# Designing a minibinder against Protein yippee-like

The target, Protein yippee-like: MMGTWITLRVFVWTMGRIFLDHIGGTRLFSCANCDTILTNRSELISTRFTGATGRAFLFNKVVNLQYSEVQDRVMLTGRHMVRDVSCKNCNSKLGWIYEFATEDSQRYKEGRVILERALVRESEGFEEHVPSDAS

The starting binder, a 67-residue miniprotein with three helices: EPPLTLDQVEEIAIGISEHGGESEAETLILRRQARRLLAAAKDDPDKRRRAEKALRRVEARLAILDQ

Folding the sequences together gives this model.
Amino acid sequence: MMGTWITLRVFVWTMGRIFLDHIGGTRLFSCANCDTILTNRSELISTRFTGATGRAFLFNKVVNLQYSEVQDRVMLTGRHMVRDVSCKNCNSKLGWIYEFATEDSQRYKEGRVILERALVRESEGFEEHVPSDAS
Amino acid sequence: EPPLTLDQVEEIAIGISEHGGESEAETLILRRQARRLLAAAKDDPDKRRRAEKALRRVEARLAILDQ
């Protein structure tokens, strides 16, 4: 039997036309334009950021994104490298990802994503109802 | 924290206005720096104008968080 190999590109190609990642949980966040699910409330780190459209939310994990080239931003705490993020399904801009921060106090942002509040929609997600048997 | 120059505060305040990117805590620090630079400008009209503009940019970002 000849040797075979499987690459990640082969699996992605097989699913690529409508490939969307799944993330469950309660209180989902989705793209305001196309309703593609992006993340959930348990991934939310902070609501005290701002972006180009107003208030922005910092999330630990977000799925179904496309990324721009790296950009350099000068901030109070030194230089940051970021990429703009957009919806994988409809290409609408959503926010950015922090790739690198020069100061130790800012490294908690690395790998984390800002979604602008105006560009996402919060909705009810999957949840398990607790039976009402108290009292 | 080290004091920032007027040029630094201007550059950062412009960046915040264009894309955001600072947390509330960082933005409050920048407001303190802009206020210090405004006070230090005394009777220098160019420095006063630049510091006031930077402060307005920073305060506009903080106002978003109060909505």

The site has two main parts: a target loop running from Arg48 to Arg55, with a positive charge at each end, and a hydrophobic patch formed by Val74, Met75 and Leu76. The target's Thr77, Tyr98, Gln106 and Lys109 offer polar groups nearby. The binder's central loop, between its first two helices, reaches both parts, while its third helix rests against the target loop.

All structures and outcomes here are computed with a structural model, so they are plausible predictions that no measurement has checked.

Each round alters the parent, meaning the best design so far.

## The central loop and the helices around it

Round 1. Binder His19 lies against target Arg73 and shares a backbone hydrogen bond with Ala52, while binder Arg61 hydrogen-bonds to target Thr50 and Gly51. What happens with arginine in place of His19 and methionine in place of Arg61?

Prediction: The pair is predicted to be tolerated, with no clear gain, and the parent stays. Arg19 keeps histidine's contacts, though it brings like charges together. Met61 loses both hydrogen bonds, which suggests that they contribute little.

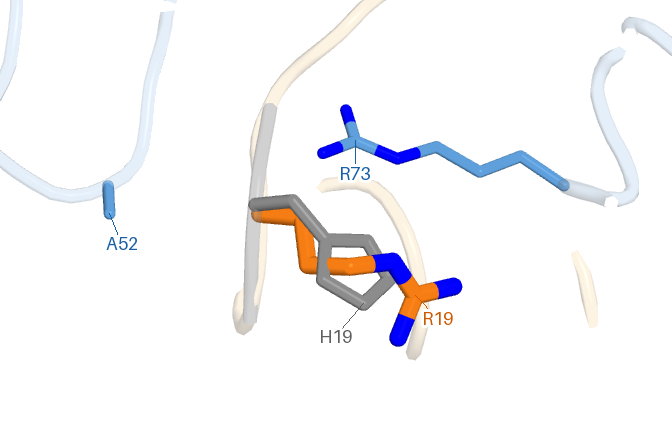
Arginine (orange) in place of binder His19 (gray), with target Ala52 and Arg73 (blue). Throughout, dashed lines are the polar contacts of just the one model drawn; some don't hold up in repeat predictions, and the text doesn't count them.

Round 2. Binder Ile12, in the first helix, sits on target Val74, Met75 and Leu76, and binder Ser23, in the loop, meets target Phe49. How does the design fare with leucine in place of Ile12 and threonine in place of Ser23?

Prediction: It is predicted to bind far better and becomes the parent. Leu12 covers the same patch, Thr23 also reaches target Arg48, and binder Glu22 gains a backbone hydrogen bond with target Thr50. Binder Glu24 moves its salt bridge from target Arg48 to Arg55. A closer hydrophobic fit or a better-seated loop could be responsible.

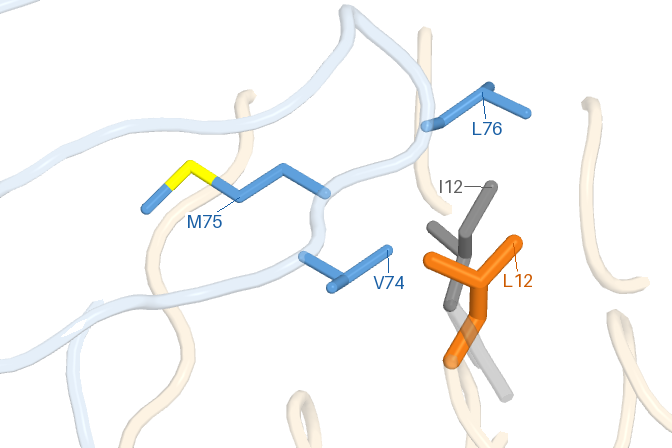
Leucine in place of binder Ile12, with target Val74, Met75 and Leu76.

Round 3. Near the binder's N-terminus, Leu4 grazes target Leu76, and in its first helix Glu18 just reaches target Ala52. What follows from tyrosine in place of Leu4 and methionine in place of Glu18?

Prediction: Predicted binding is weaker, so neither change is kept. Tyr4 now rests on target Leu76, and Met18 stays at the margin. These contacts do not explain the loss.

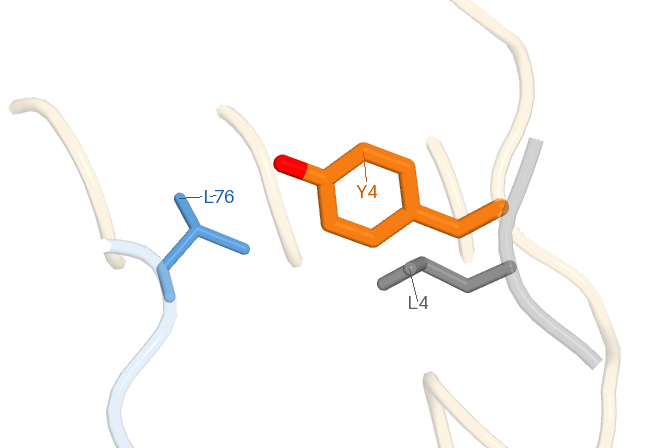
Tyrosine in place of binder Leu4, with target Leu76.

Round 4. Binder Glu22 holds target Thr50 through its backbone, while its side chain lies over target Met75 and Leu76 and hydrogen-bonds to the latter's backbone. Binder His19 still meets target Ala52 and Arg73. What about tyrosine in place of His19 and threonine in place of Glu22?

Prediction: This pair is expected to hurt badly and is dropped. Tyr19 adds a hydrogen bond to the backbone of target Val74, but Thr22 keeps only its backbone bonds. Losing touch with the hydrophobic patch there is a likely cause, though tyrosine may share the blame.

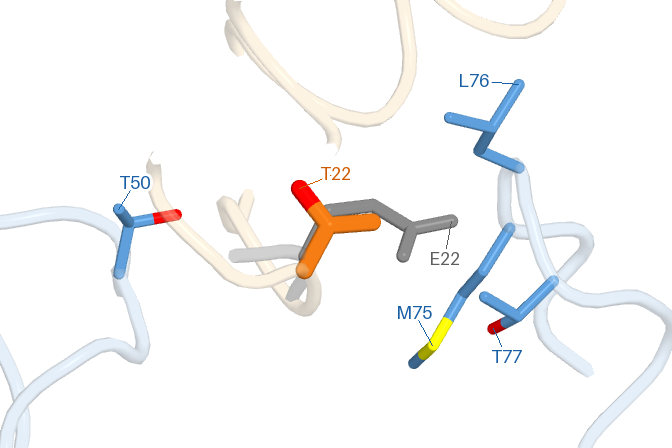
Threonine in place of binder Glu22, with target Thr50, Met75, Leu76 and Thr77.

Round 5. Thr27, in the binder's second helix, has no lasting contact with the target. What does valine in place of Thr27 do?

Prediction: The change is predicted to be advantageous and is carried forward. Val27 brushes target Thr50, and binder Glu24 regains its salt bridge with target Arg48. Trading a hydroxyl for a methyl keeps the shape while removing polarity, which may help the helix settle against the target loop.

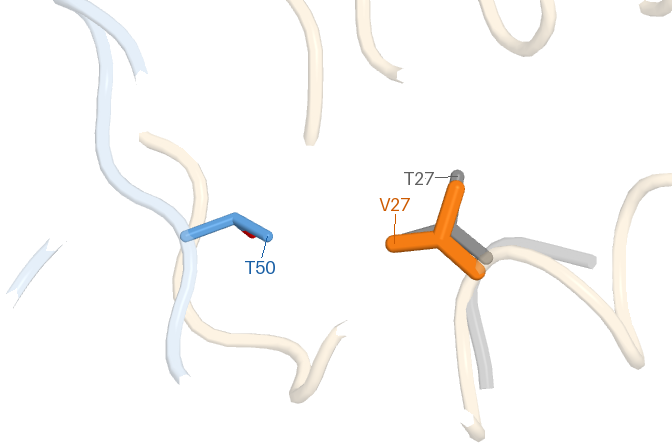
Valine in place of binder Thr27, with target Thr50.

Round 6. Binder Glu22 still links target Thr50 with Met75 and Leu76. What is the effect of arginine in place of Glu22?

Prediction: The design is predicted to bind far worse and is discarded. It cannot be placed reliably on the target, so its contacts are unknown. A long, positive side chain probably suits neither the space nor the nearby target Lys109.

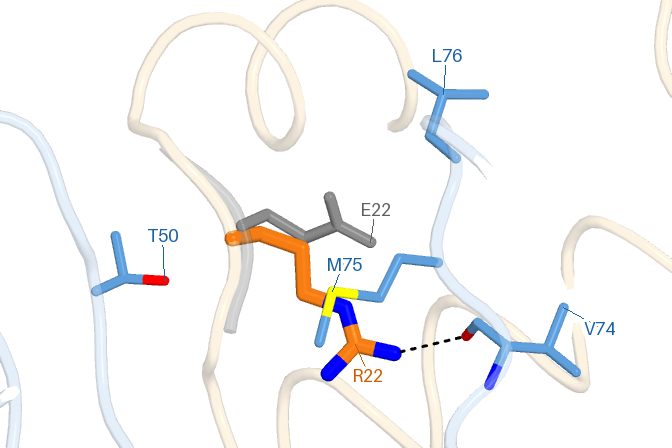
Arginine in place of binder Glu22, with target Thr50, Val74, Met75 and Leu76.

Round 7. Ile29, in the binder's second helix, leans on target Leu76. Arg61, in its third, hydrogen-bonds to the backbone of target Gly51 and Ala52. What comes of serine in place of Ile29 and alanine in place of Arg61?

Prediction: Predicted binding is stronger, and both changes enter the parent. Ser29 hardly reaches Leu76 and Ala61 makes no stable contact, but binder Ile64 now meets target Thr53. Removing a bulky positive residue near an arginine-bearing loop may let the third helix sit better, although neither change is tested alone.

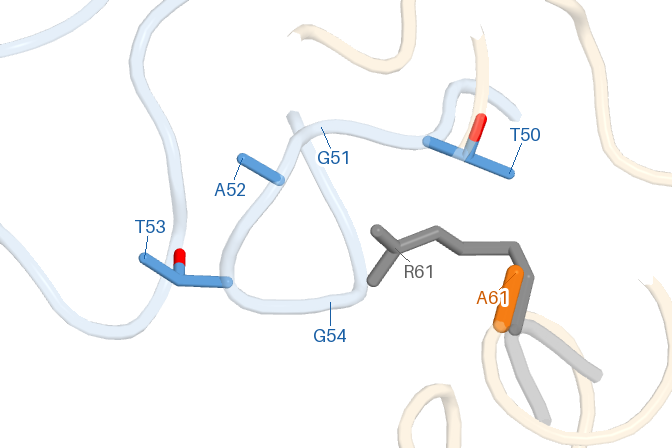
Alanine in place of binder Arg61, with target Thr50, Gly51, Ala52, Thr53 and Gly54.

Round 8. In the binder's central loop, the backbone of Gly21 hydrogen-bonds to target Thr50 and Tyr98. How does leucine in place of Gly21 fare?

Prediction: It is predicted to be severely damaging, and glycine stays. No trustworthy bound arrangement emerges. Glycine fits tight spaces and adopts backbone angles that other residues resist, and the loop may need either property here.

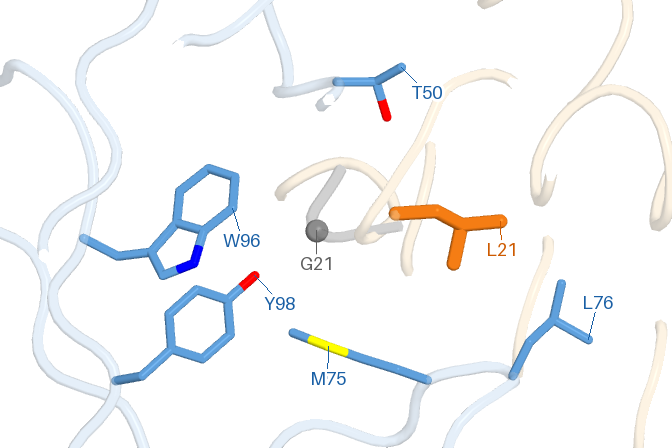
Leucine in place of binder Gly21, with target Thr50, Met75, Leu76, Trp96 and Tyr98.

## The target's arginines and hydrophobic patch

Round 9. Binder Thr23 touches target Phe49. Binder Glu24, opening the second helix, has a backbone bond with target Arg48 and a salt bridge with Arg55. What happens with tyrosine in place of Thr23 and aspartate in place of Glu24?

Prediction: Predicted binding is much weaker, and the parent stands. Tyr23 takes over the backbone bond with Arg48, Asp24 pairs with that arginine alone, and binder Glu22 loses its bonds to target Thr50. Together the changes seem to pull the central loop out of alignment.

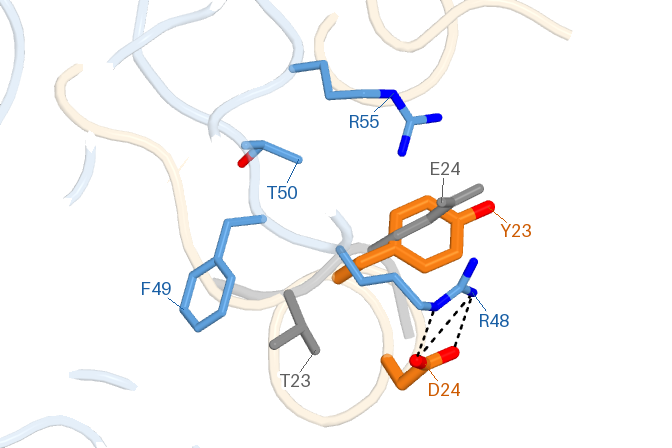
Tyrosine and aspartate in place of binder Thr23 and Glu24, with target Arg48, Phe49, Thr50 and Arg55.

Round 10. Leu65, in the binder's third helix, lies across target Thr50, Gly54 and Arg55, and binder Thr23 remains on target Phe49. What about methionine in place of Thr23 and tyrosine in place of Leu65?

Prediction: The combination is expected to hurt greatly and is not kept. Met23 touches target Arg48 and Phe49, and Tyr65 hydrogen-bonds to target Thr50 and Arg55, while binder Ile64 leaves target Thr53. The contacts hardly account for so large a loss; the larger side chains may strain the fit.

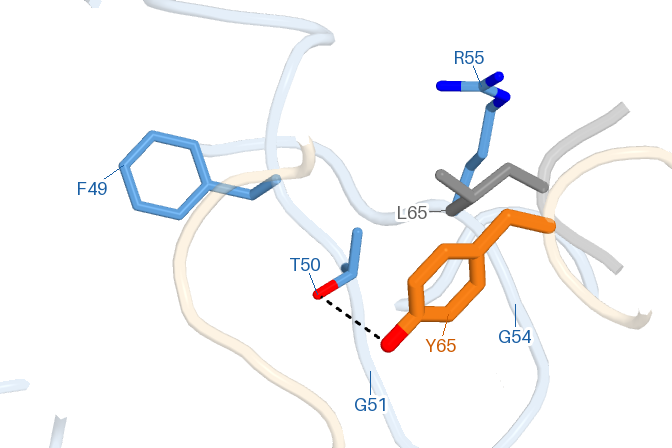
Tyrosine in place of binder Leu65, with target Phe49, Thr50, Gly51, Gly54 and Arg55.

Round 11. Binder Leu12 spans target Val74, Met75 and Leu76, and binder Glu22 contacts the last two as well as target Thr50. What results from methionine in place of Leu12 and valine in place of Glu22?

Prediction: This design is predicted to bind far worse and is set aside. Met12 reaches only Leu76. Val22 keeps Thr50 and Met75 but loses Leu76, hydrogen bond included. Thinner coverage of the patch from either position could explain the result.

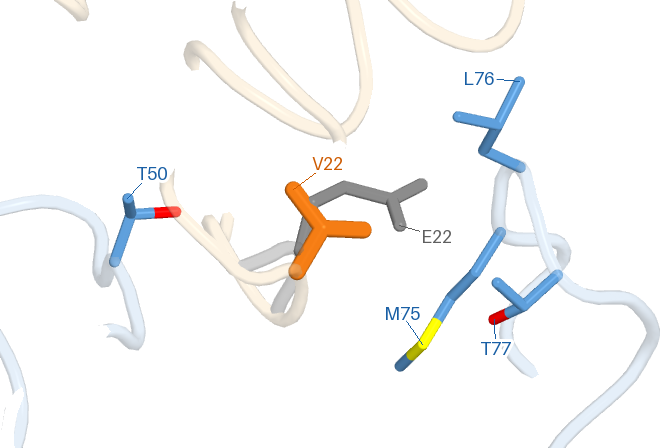
Valine in place of binder Glu22, with target Thr50, Met75, Leu76 and Thr77.

Round 12. Binder Glu18 skims target Ala52, and binder Leu65 covers target Thr50, Gly54 and Arg55. What follows from histidine in place of Glu18 and valine in place of Leu65?

Prediction: Predicted binding is about the same, so the parent is retained. His18 remains peripheral. Val65 covers less of the target loop but forms backbone hydrogen bonds with target Arg55 and Arg117, which may compensate.

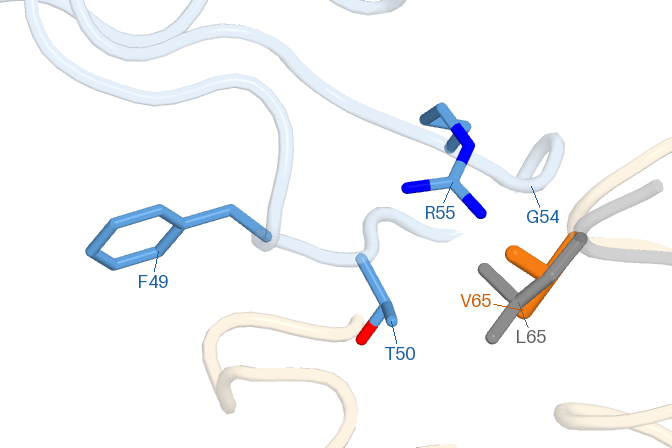
Valine in place of binder Leu65, with target Phe49, Thr50, Gly54 and Arg55.

## The surface between target Phe49 and Leu76

Round 13. Binder Glu18 is still at the edge of target Ala52, and binder Gly21 bonds to target Thr50 and Tyr98. How does the design fare with leucine in place of Glu18 and isoleucine in place of Gly21?

Prediction: The pair is predicted to be highly damaging and is rejected, with no dependable placement on the target. The resemblance to round 8 points to the loss of glycine, though Leu18 may contribute.

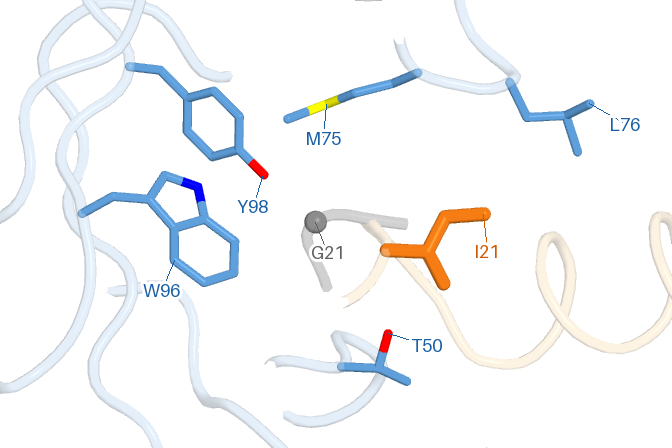
Isoleucine in place of binder Gly21, with target Thr50, Met75, Leu76, Trp96 and Tyr98.

Round 14. The side chain of binder Glu22 extends over target Met75 and Leu76, while binder Ser29 only grazes Leu76. What happens with aspartate in place of Glu22 and isoleucine in place of Ser29?

Prediction: Together they are expected to help, and this design becomes the parent. Asp22 keeps the backbone bonds to target Thr50, nestles against Phe49 and Met75, hydrogen-bonds to Thr77 and Tyr98, and forms a salt bridge with Lys109. Ile29 again covers target Leu76. The shorter acid appears to put its charge among polar partners while isoleucine takes up the hydrophobic contact, so both may matter.

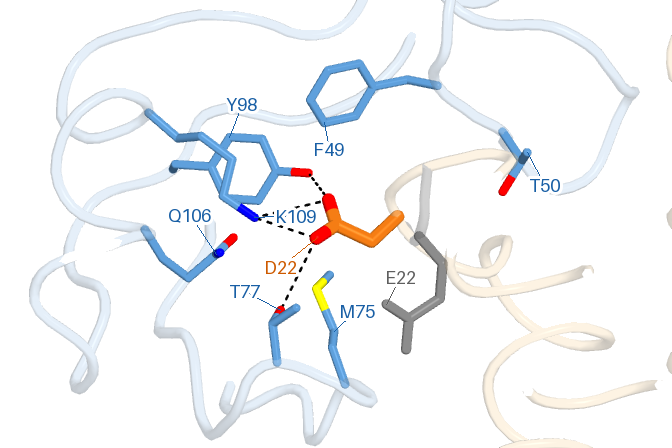
Aspartate in place of binder Glu22, with target Phe49, Thr50, Met75, Thr77, Tyr98, Gln106 and Lys109.

Round 15. Binder Asp22 now engages target Thr77, Tyr98 and Lys109, and Asp66, in the binder's tail, forms a salt bridge with target Arg55. What comes of glutamate in place of Asp22 and serine in place of Asp66?

Prediction: Predicted binding is far weaker, and both aspartates stay. Glu22 returns to target Leu76, abandoning those polar partners, and Ser66 loses the salt bridge. Lost charge pairing is the probable cause, but its cost cannot be divided between the two sites.

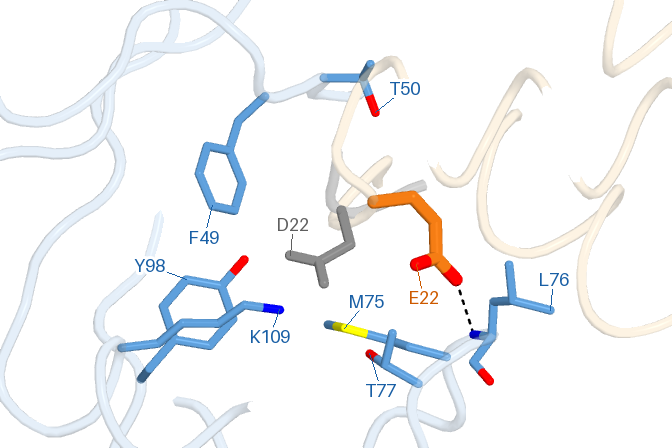
Glutamate in place of binder Asp22, with target Phe49, Thr50, Met75, Leu76, Thr77, Tyr98 and Lys109.

Round 16. Binder Thr23 sits against target Phe49, just ahead of the second helix. What does aspartate in place of Thr23 do?

Prediction: The design is predicted to bind worse and is dropped. Asp23 makes only glancing contact with target Arg48 and Phe49, and binder Glu26 loses a hydrogen bond to target Thr77. A carboxylate is probably a poor neighbor for the aromatic ring, even with an arginine nearby.

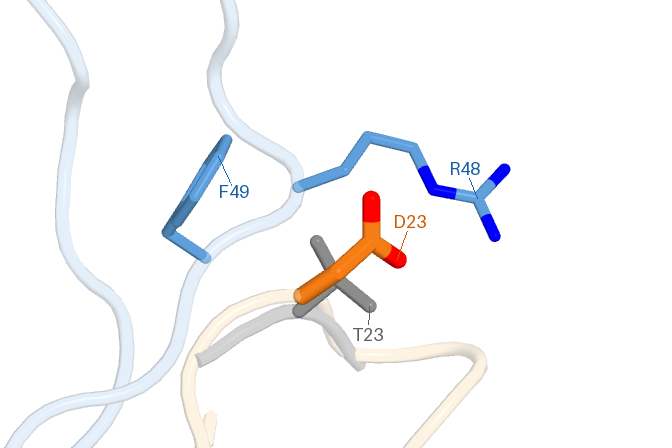
Aspartate in place of binder Thr23, with target Arg48 and Phe49.

Round 17. With binder Thr23 still on target Phe49, what is the effect of valine in place of Thr23?

Prediction: The change is expected to hurt severely, so threonine remains. Val23 touches target Phe49 and gains a backbone bond with Arg48, but binder His19 and Asp22 lose their backbone pairing with target Ala52 and Thr50. Since valine matches threonine's shape, the hydroxyl seems important. It may cap the second helix and steady the loop, a role aspartate can also fill, which would fit the smaller loss in round 16.

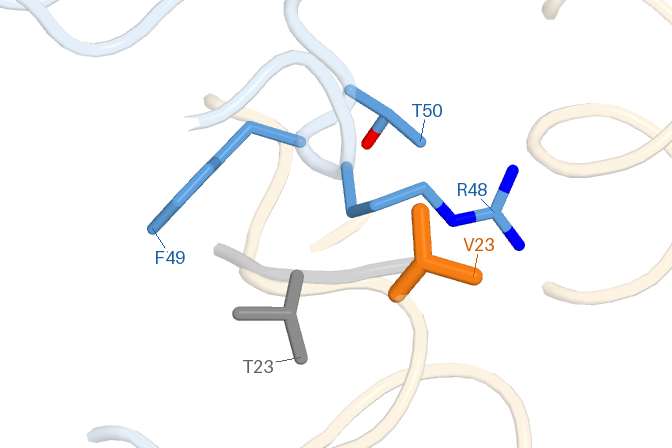
Valine in place of binder Thr23, with target Arg48, Phe49 and Thr50.

Round 18. Binder Asp22 lies against target Phe49 and Met75, with polar links to Thr50, Thr77, Tyr98 and Lys109. How does leucine in place of Asp22 fare?

Prediction: It is predicted to be damaging and is not adopted. Leu22 keeps the backbone bonds to target Thr50 and rests on Met75 and Leu76, but its side chain can form neither hydrogen bonds nor a salt bridge. Hydrophobic contact seems to replace only part of what aspartate provides.

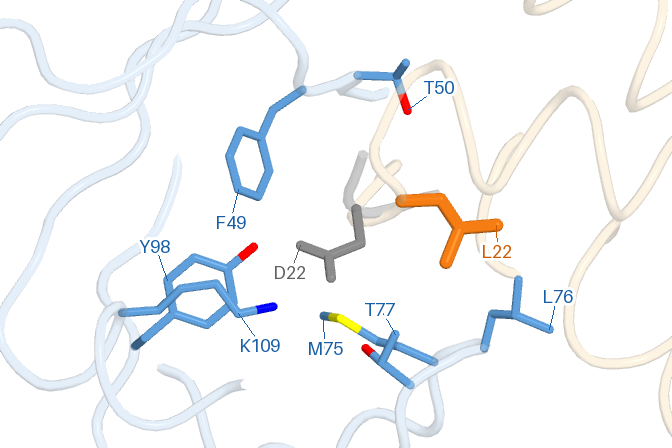
Leucine in place of binder Asp22, with target Phe49, Thr50, Met75, Leu76, Thr77, Tyr98 and Lys109.

## The whole interface

The best design comes from round 14 and is predicted to bind far better than the start, with a confidently modelled interface. Its new residues are Leu12, Asp22, Thr23, Val27 and Ala61.

Its sequence: EPPLTLDQVEELAIGISEHGGDTEAEVLILRRQARRLLAAAKDDPDKRRRAEKALRRVEAALAILDQ

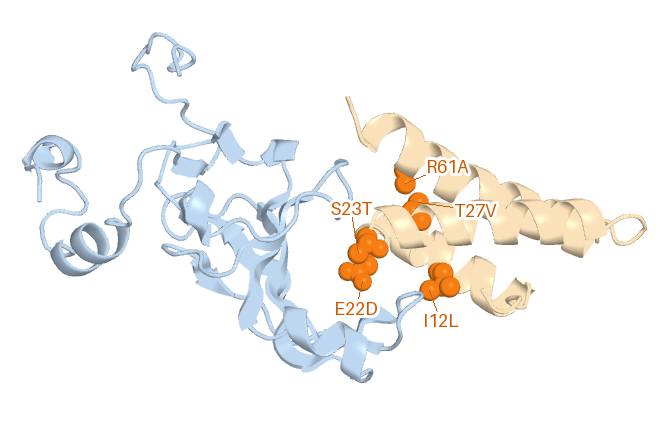
The final complex, with the target pale blue, the binder pale orange and side chains that differ from the start as orange spheres.

The predictions favor a binder whose central loop pairs its backbone with the target's Arg48 to Ala52 stretch. That loop does best with glycine at 21, threonine at 23 beside target Phe49, and aspartate at 22 reaching target Thr77, Tyr98 and Lys109.

Around the loop, the favored design uses aliphatic side chains: binder Leu12 and Ile29 on the hydrophobic patch, and binder Val27, Ile64 and Leu65 along the target loop. Acids at binder positions 24 and 66 meet the target's arginines, and alanine suffices at 61. Among these surrounding residues, only Val27 has its benefit shown by a single change.

The predictions argue against bulky residues at binder position 21, arginine or leucine at 22, and valine or aspartate at 23. Threonine or valine at 22 and large side chains at 23 also look unfavorable, although that evidence comes from paired changes.